Q: The target is a YciI-like protein from Pseudomonas chlororaphis: MLYAVHCFAEHFPNAFAEPRFGEHRAYWDASVCTLMSSQLFAADGVTLVGSFFVMRAQSLEQVRAFSLNDPFNKANLWKHIEVNPINVRVVNL

The starting antibody Fv, numbered sequentially along each chain: VH: EVKLEESGGGLVQAGGSMKLSCVASGFTFSDHYMNWVRQSPEKGLEWVAEILIKSVNYATHYAESVKGRFSISRDDSRSTVYLQMNNLRAEDTGIYYCTREDIDWGPAFDYWGQGTSVTVSS VL: DIVLTQSPASLAVSPGQRATISCRPSESLENYWGNYANWFQQKPGQPPKLLIYAASKLHSGVPARFTGSGSGTDFSLNIHPMEEDDIAMYFCQQSYSEPVTFGGGTKLEIK

Predicted structure:
Amino acid sequence: MLYAVHCFAEHFPNAFAEPRFGEHRAYWDASVCTLMSSQLFAADGVTLVGSFFVMRAQSLEQVRAFSLNDPFNKANLWKHIEVNPINVRVVNL
Amino acid sequence: EVKLEESGGGLVQAGGSMKLSCVASGFTFSDHYMNWVRQSPEKGLEWVAEILIKSVNYATHYAESVKGRFSISRDDSRSTVYLQMNNLRAEDTGIYYCTREDIDWGPAFDYWGQGTSVTVSS
Amino acid sequence: DIVLTQSPASLAVSPGQRATISCRPSESLENYWGNYANWFQQKPGQPPKLLIYAASKLHSGVPARFTGSGSGTDFSLNIHPMEEDDIAMYFCQQSYSEPVTFGGGTKLEIK
Repeated sequence: MLYAVHCFAEHFPNAFAEPRFGEHRAYWDASVCTLMSSQLFAADGVTLVGSFFVMRAQSLEQVRAFSLNDPFNKANLWKHIEVNPINVRVVNL
Repeated sequence: EVKLEESGGGLVQAGGSMKLSCVASGFTFSDHYMNWVRQSPEKGLEWVAEILIKSVNYATHYAESVKGRFSISRDDSRSTVYLQMNNLRAEDTGIYYCTREDIDWGPAFDYWGQGTSVTVSS
Repeated sequence: DIVLTQSPASLAVSPGQRATISCRPSESLENYWGNYANWFQQKPGQPPKLLIYAASKLHSGVPARFTGSGSGTDFSLNIHPMEEDDIAMYFCQQSYSEPVTFGGGTKLEIK
């Protein structure tokens, strides 16, 4: 099953100044289960507001376990999180 | 069986240095974040330091009270975590535990070693 | 830093009866993923042992007479029926935000 993982931080654009930002990126980039890793921008297209992932997992419980070990989550840096199972119909990149 | 065994504690004078070791067995050591937690009668249980894993460049985090004085490291080939303690103070006296973070349920210290005693004399 | 206030500081309970220990954090421990409250048991001369994680989930090998409950800023550990083997110190701990912090402990004794 694939899961969309939408994470939104309250205090962007300060995310680049956060000491754990590099740890956060490395954490998701290192997993073979991370099928897509992307930055979320505000409507201006330049203000960083969060992260969006597509993750392969057997269950929402596995997504939770992986997310709980993310350095950003361990530091409680997310304002909002939303996770949904998804059915990917088309990919054009 | 998960086991953690600390060593290297003892008596040291204030301003001195000491290095603790913790040897792990019974699990895939390299998959787990590792921590040091200390305990004293006056301050109770107090988190000291954390070291992450290779995929996040062995990033380290410290309690404010020890930052700049203590250094956590690990050797995955020996399944060992270390704590280098410099410029020791009387308030660093306590029992030092090596702990494993759970990977399935987030930041819970699911296994602890027996502890090693550190006494800092003034 | 999140301060965890445990009550009572000590408690004496007869075997077979119910023991209840409270933990009140200075701020909420709840987010999207749940409640970041853990409970530990420590017997004299031993390290802490994990009992309950995520407020209410039982760690492997822990007897079912241990029950964790609560959310947000109000958590409790319940032991029923009380056994002599349960004489120990009990600590709550938060993993919601760094630095992780512990409660001051509750001493549980046989009445």

Every structure and binding outcome here is computed rather than measured.

The first step swaps heavy-chain tryptophan 105 to leucine, light-chain tyrosine 32 to glycine and light-chain tyrosine 96 to lysine. The originals touch target Glu61, Ile81 through Val83, and Asn76, respectively. Does this strengthen binding?

A: No, predicted binding gets much weaker. No reliable pose emerges, perhaps because three aromatic contacts vanish together.

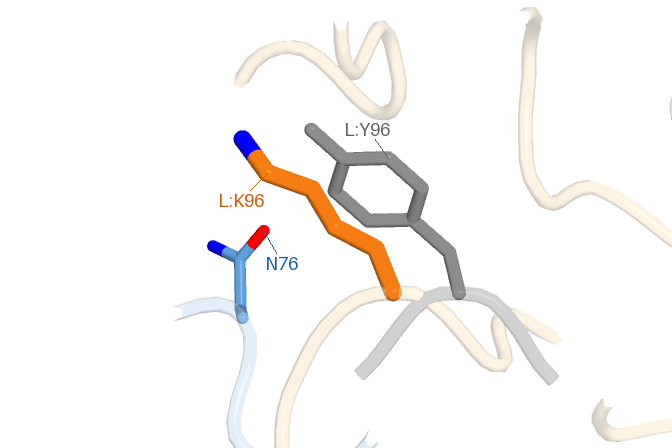
Light-chain tyrosine 96 to lysine near Asn76, with old side chains gray, new ones orange and target residues blue. Dashes in these pictures mark polar contacts in a single prediction; the text follows the consensus of the predictions, so the two can differ.

Q: Next, in light-chain CDR-L1: tyrosine 32 to glycine, tryptophan 33 to leucine and tyrosine 36 to leucine. The originals cover target Arg64, Leu68 and the Ile81 strand, with Tyr36 hydrogen-bonding Asn73. Which direction does affinity move?

A: Sharply upward in the predictions, making this the template. Both leucines contact target Leu68, and light-chain Asn31 pairs backbones with target Ile81. Heavy-chain Leu52 and Pro107 reach target Pro71 and Leu68. Less bulk may let the loop settle closer, though no single swap can be credited.

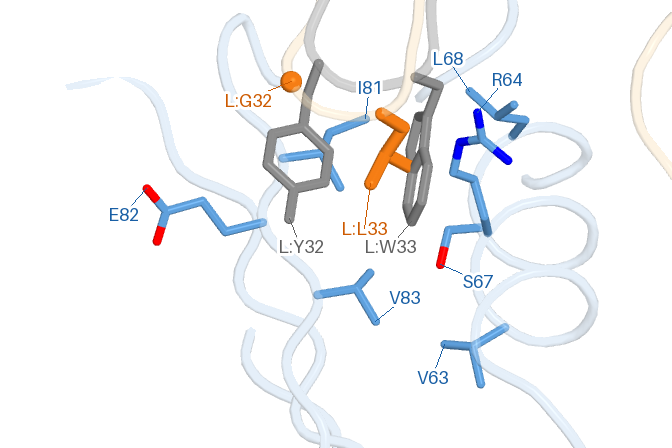
Light-chain tryptophan 33 to leucine and tyrosine 32 to glycine beside target Arg64, Leu68 and Ile81 through Val83.

Q: Now heavy-chain tyrosine 33 to tryptophan, heavy-chain serine 55 to alanine and light-chain tyrosine 96 to lysine. The tyrosines hydrogen-bond target Asn69 and Asn76; the serine grazes Ala26 and Ala30. Is affinity gained or lost?

A: Much predicted affinity is lost. The tryptophan reaches target Tyr27, but both tyrosine hydrogen bonds disappear, plausibly costing more.

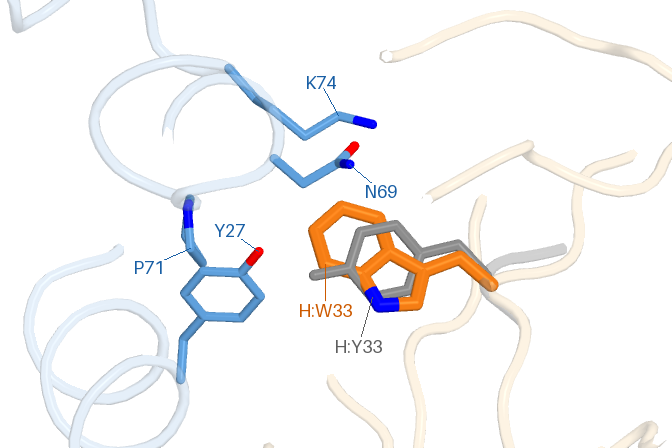
Heavy-chain tyrosine 33 to tryptophan among target Tyr27, Asn69, Pro71 and Lys74.

Q: Take light-chain glycine 32 to phenylalanine, leucine 36 to valine and tyrosine 96 to methionine, where the originals brush target Ile81, contact Leu68 and bond Asn76. If built, would this beat the template?

A: Probably not; it is expected to fall far short. Without a dependable pose, the cause is unclear.

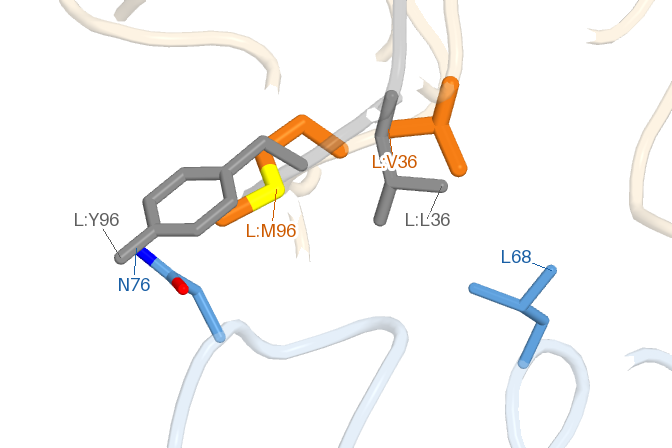
Light-chain tyrosine 96 to methionine and leucine 36 to valine near target Asn76 and Leu68.

Q: Heavy-chain Asp102, in CDR-H3, only skims target Asn69. Does swapping aspartate 102 to serine strengthen the hold?

A: Yes, modelled binding strengthens, and this becomes the template. The serine's backbone hydrogen-bonds target Asn69, while light-chain Leu33 adds target Glu82 and loses its backbone bond to Arg64. A small, uncharged side chain may let the backbone approach.

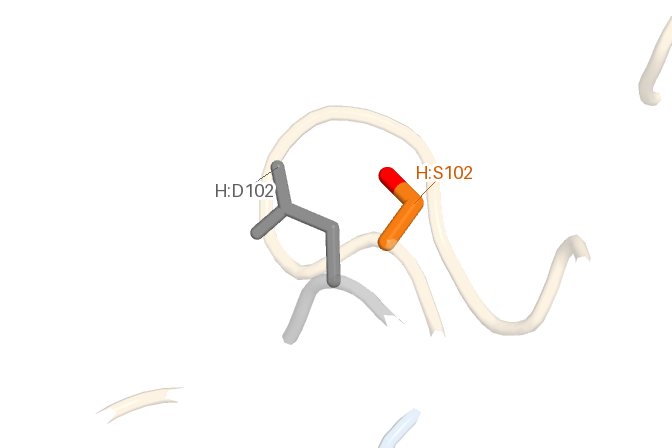
Heavy-chain aspartate 102 to serine.

Q: Do heavy-chain alanine 59 to isoleucine, aspartate 104 to tyrosine and glycine 106 to leucine strengthen binding? The alanine rests on target Glu23; the others graze the Ala65 helix.

A: No, predicted binding is far weaker, with no trustworthy pose. All three add bulk, so crowding is plausible.

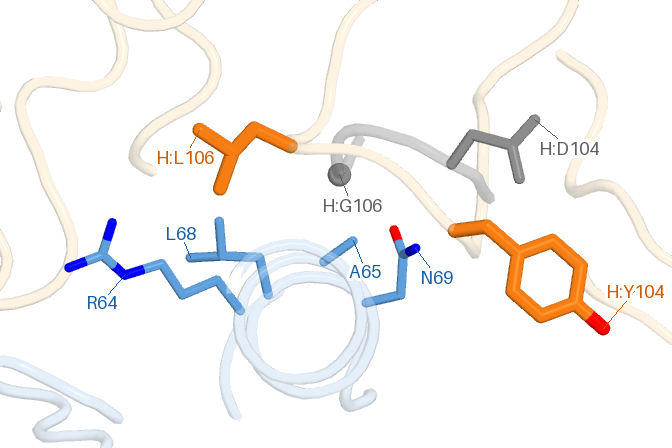
Heavy-chain glycine 106 to leucine and aspartate 104 to tyrosine by target Arg64, Ala65, Leu68 and Asn69.

Q: Where does affinity move with heavy-chain serine 102 to lysine, at the backbone bond to target Asn69?

A: Steeply downward, as computed. That bond goes, along with heavy-chain Leu52's contact with target Pro71. Despite new contacts elsewhere, a long, charged side chain seems to unsettle the loop.

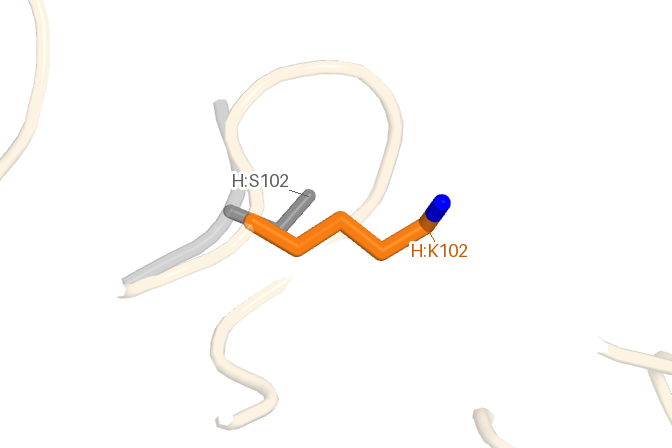
Heavy-chain serine 102 to lysine.

Q: Consider heavy-chain leucine 52 to proline, light-chain glycine 32 to tyrosine and light-chain serine 97 to leucine. The leucine lies against target Pro71; the others brush Ile81 and Asn76. Gain or loss?

A: A large predicted loss. No pose is convincing, leaving the responsible swap unknown.

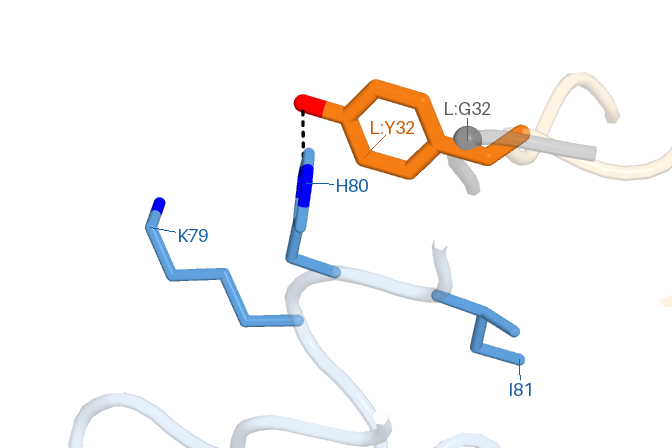
Light-chain glycine 32 to tyrosine beside target Lys79, His80 and Ile81.

Q: Would heavy-chain serine 102 to leucine, light-chain tyrosine 96 to aspartate and light-chain glutamate 98 to aspartate beat the template? The first two originals bond target Asn69 and Asn76; the glutamate forms salt bridges with Arg20 and Lys74.

A: Probably not; it is predicted to trail badly, with an uncertain pose. The shorter aspartate 98 might not span both positive charges, but two other anchors change too.

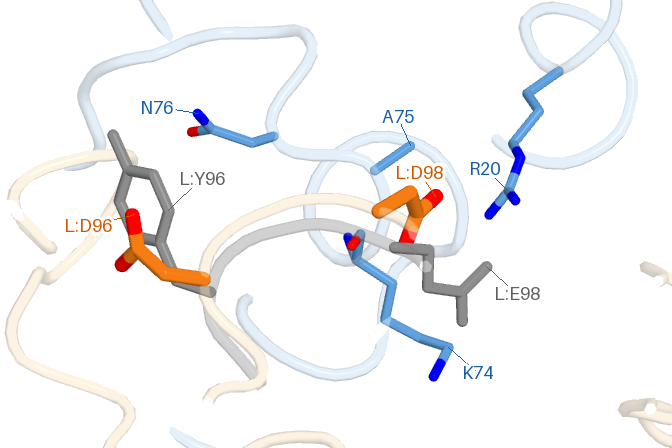
Light-chain glutamate 98 to aspartate and tyrosine 96 to aspartate, overlaid on the earlier pose near target Arg20, Lys74 and Asn76.

Q: Next come heavy-chain tyrosine 33 to asparagine, heavy-chain aspartate 104 to leucine and light-chain tyrosine 96 to serine. The tyrosines bond target Asn69 and Asn76; the aspartate skims Ala65. Does the hold strengthen?

A: No, it weakens greatly in the model. All three replacements make only glancing contact. Asparagine and serine can hydrogen-bond, but probably lack tyrosine's reach.

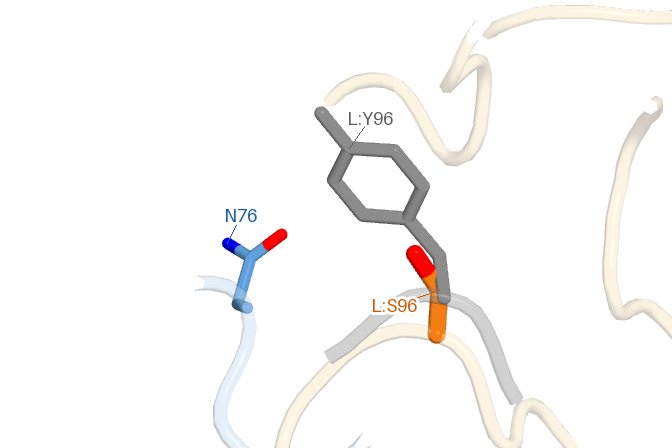
Light-chain tyrosine 96 to serine near target Asn76.

Q: Do heavy-chain serine 55 to proline, isoleucine 103 to histidine and aspartate 104 to serine strengthen binding? The first grazes target Ala26 and Ala30, the others Ala65.

A: No, predicted binding falls considerably. Their contacts stay marginal, but heavy-chain Ser102 loses its bond to target Asn69, suggesting that its neighbors help position it.

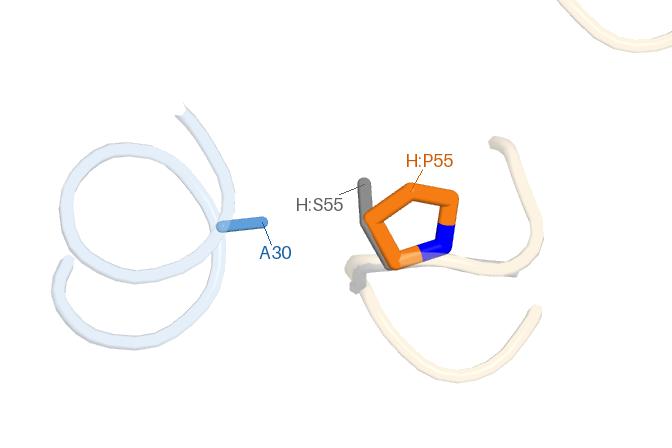
Heavy-chain serine 55 to proline near target Ala30.

Q: Which way does affinity go with heavy-chain serine 55 to alanine, heavy-chain serine 102 to threonine and light-chain leucine 36 to tyrosine? The originals graze target Ala26, bond Asn69 and contact Leu68.

A: Far downward, by prediction. The tyrosine keeps target Leu68 without regaining Asn73, and the threonine loses the Asn69 bond. Even one added methyl may matter, though it is not isolated here.

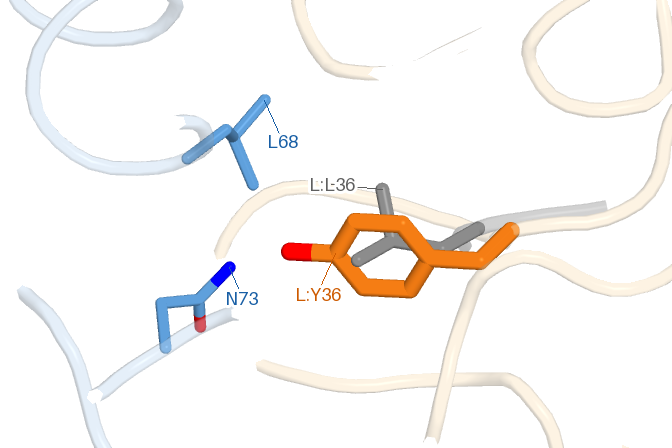
Light-chain leucine 36 to tyrosine beside target Leu68 and Asn73.

Q: This step has heavy-chain leucine 52 to tyrosine, light-chain asparagine 31 to leucine and light-chain glycine 32 to isoleucine. The originals contact target Pro71, pair backbones with Ile81 and brush His80. Does it gain or lose affinity?

A: It loses heavily, as modelled. The tyrosine bonds target Arg20 and the isoleucine meets His80 and Glu82, but the Ile81 pairing disappears, which may outweigh those additions.

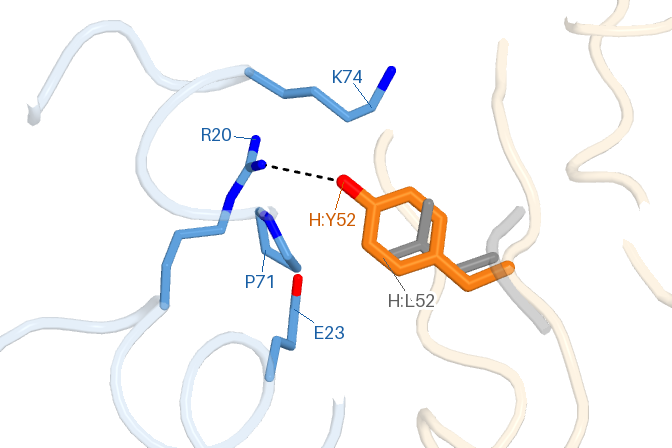
Heavy-chain leucine 52 to tyrosine among target Arg20, Glu23, Pro71 and Lys74.

Q: Light-chain Gly32 lightly touches target His80 and Ile81. Would glycine 32 to proline beat the template?

A: Probably not; the prediction puts it far behind. Proline packs against both, yet light-chain Asn31 loses its pairing with target Ile81. The rigid ring likely disfavors the backbone shape that pairing needs.

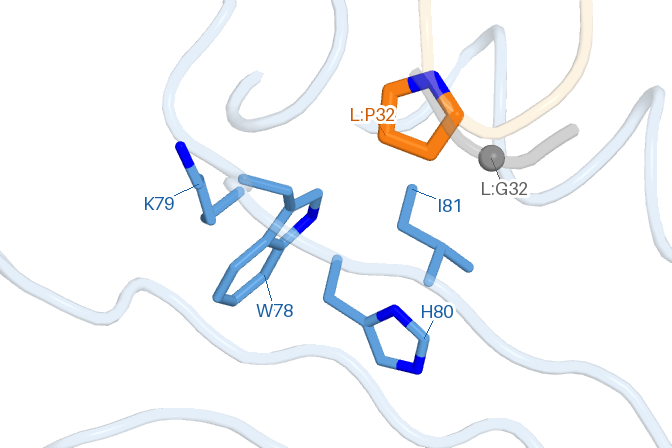
Light-chain glycine 32 to proline beside target Trp78 through Ile81.

Q: Light-chain Leu33 nestles among target Arg64, Leu68 and Ile81 through Val83. Does leucine 33 to arginine strengthen the hold?

A: No, computed binding is much weaker. The pose shifts, and the arginine instead meets target Asn73, Trp78 and Lys79. A largely hydrophobic patch bordered by target Arg64 probably disfavors another positive charge.

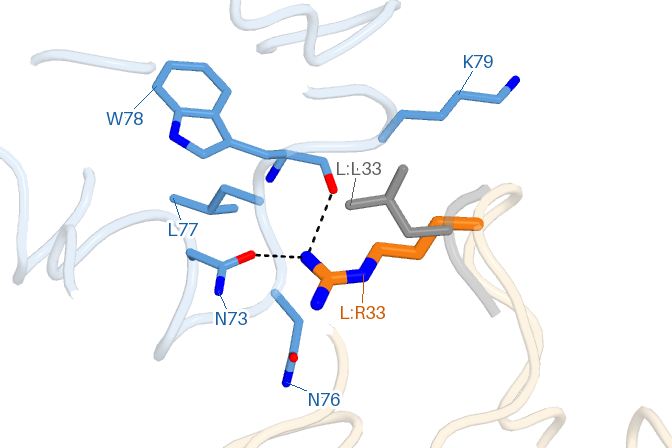
Light-chain leucine 33 to arginine near target Asn73, Trp78 and Lys79, with the old binder overlaid on the new pose.

Q: Do heavy-chain glutamate 101 to tryptophan, light-chain leucine 33 to tryptophan and light-chain serine 97 to leucine strengthen binding? The glutamate pairs with target Lys74, the leucine fills the Leu68 patch, and the serine skims Asn76.

A: No, predicted binding drops sharply, and no credible pose remains. Trading a salt bridge for bulk may contribute.

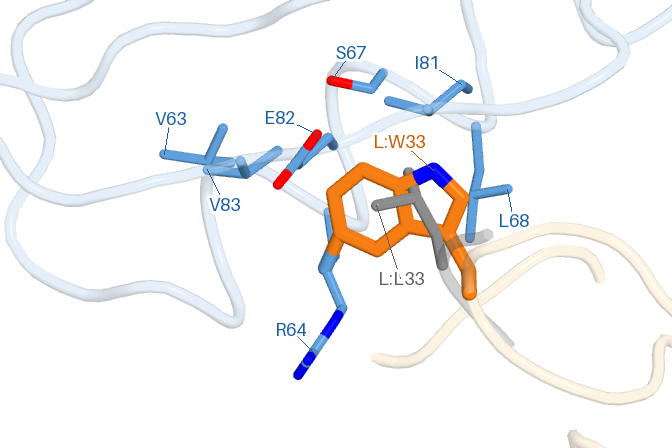
Light-chain leucine 33 to tryptophan among target Arg64, Leu68, Ile81 and Val83.

Q: Where does affinity move with heavy-chain glutamate 50 to arginine, light-chain asparagine 31 to glutamine and light-chain tyrosine 96 to phenylalanine? The originals engage target Lys74, Ile81 and Asn76.

A: Far downward in the model. The antibody sits differently, with the arginine near like-charged target Arg25 and neither light-chain replacement making steady contact. Reversing a charge facing target Lys74 plausibly contributes.

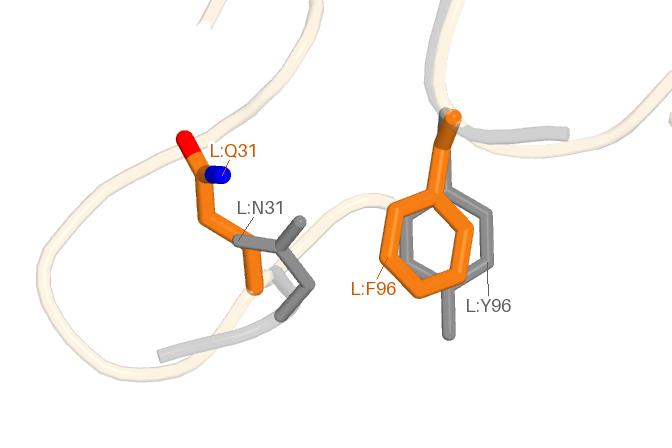
Light-chain tyrosine 96 to phenylalanine and asparagine 31 to glutamine, with the old binder overlaid on the new pose.

Q: Which design is best overall?

A: The template from the fifth step: VH: EVKLEESGGGLVQAGGSMKLSCVASGFTFSDHYMNWVRQSPEKGLEWVAEILIKSVNYATHYAESVKGRFSISRDDSRSTVYLQMNNLRAEDTGIYYCTRESIDWGPAFDYWGQGTSVTVSS VL: DIVLTQSPASLAVSPGQRATISCRPSESLENGLGNLANWFQQKPGQPPKLLIYAASKLHSGVPARFTGSGSGTDFSLNIHPMEEDDIAMYFCQQSYSEPVTFGGGTKLEIK

It carries heavy-chain aspartate 102 to serine, plus light-chain tyrosine 32 to glycine, tryptophan 33 to leucine and tyrosine 36 to leucine. Its interface is confidently modelled, and its predicted binding far exceeds the start's.

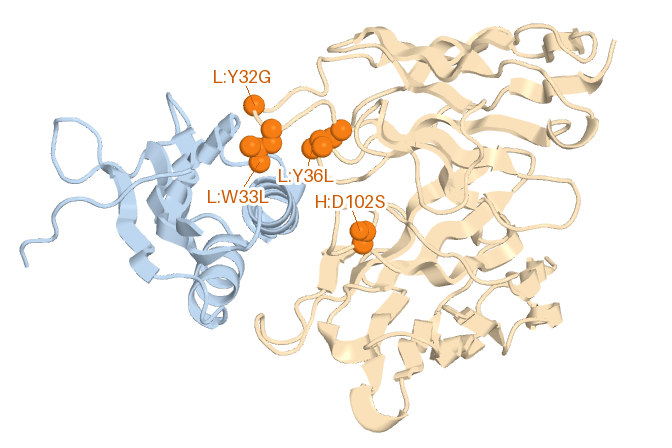
The final complex, target pale blue and binder pale orange, with changed side chains as orange spheres.

Q: What does this target want from a binder?

A: The predictions favor acidic side chains around target Lys74: heavy-chain Glu50 and Glu101, and light-chain Glu98, which also reaches target Arg20. They favor leucines at light-chain 33 and 36 against the target's Leu68 patch, with flexible light-chain Gly32 beside Asn31's backbone pairing to target Ile81. Heavy-chain Tyr33 and small, neutral Ser102 hold target Asn69, heavy-chain Leu52 covers target Pro71, and light-chain Tyr96 bonds target Asn76.

The clearest things to avoid are proline at light-chain 32, arginine at light-chain 33 and lysine at heavy-chain 102. Replacing those tyrosines or glutamates also fares poorly, though only tested alongside other swaps. Extra contacts appear to be a poor trade for the backbone hydrogen bonds.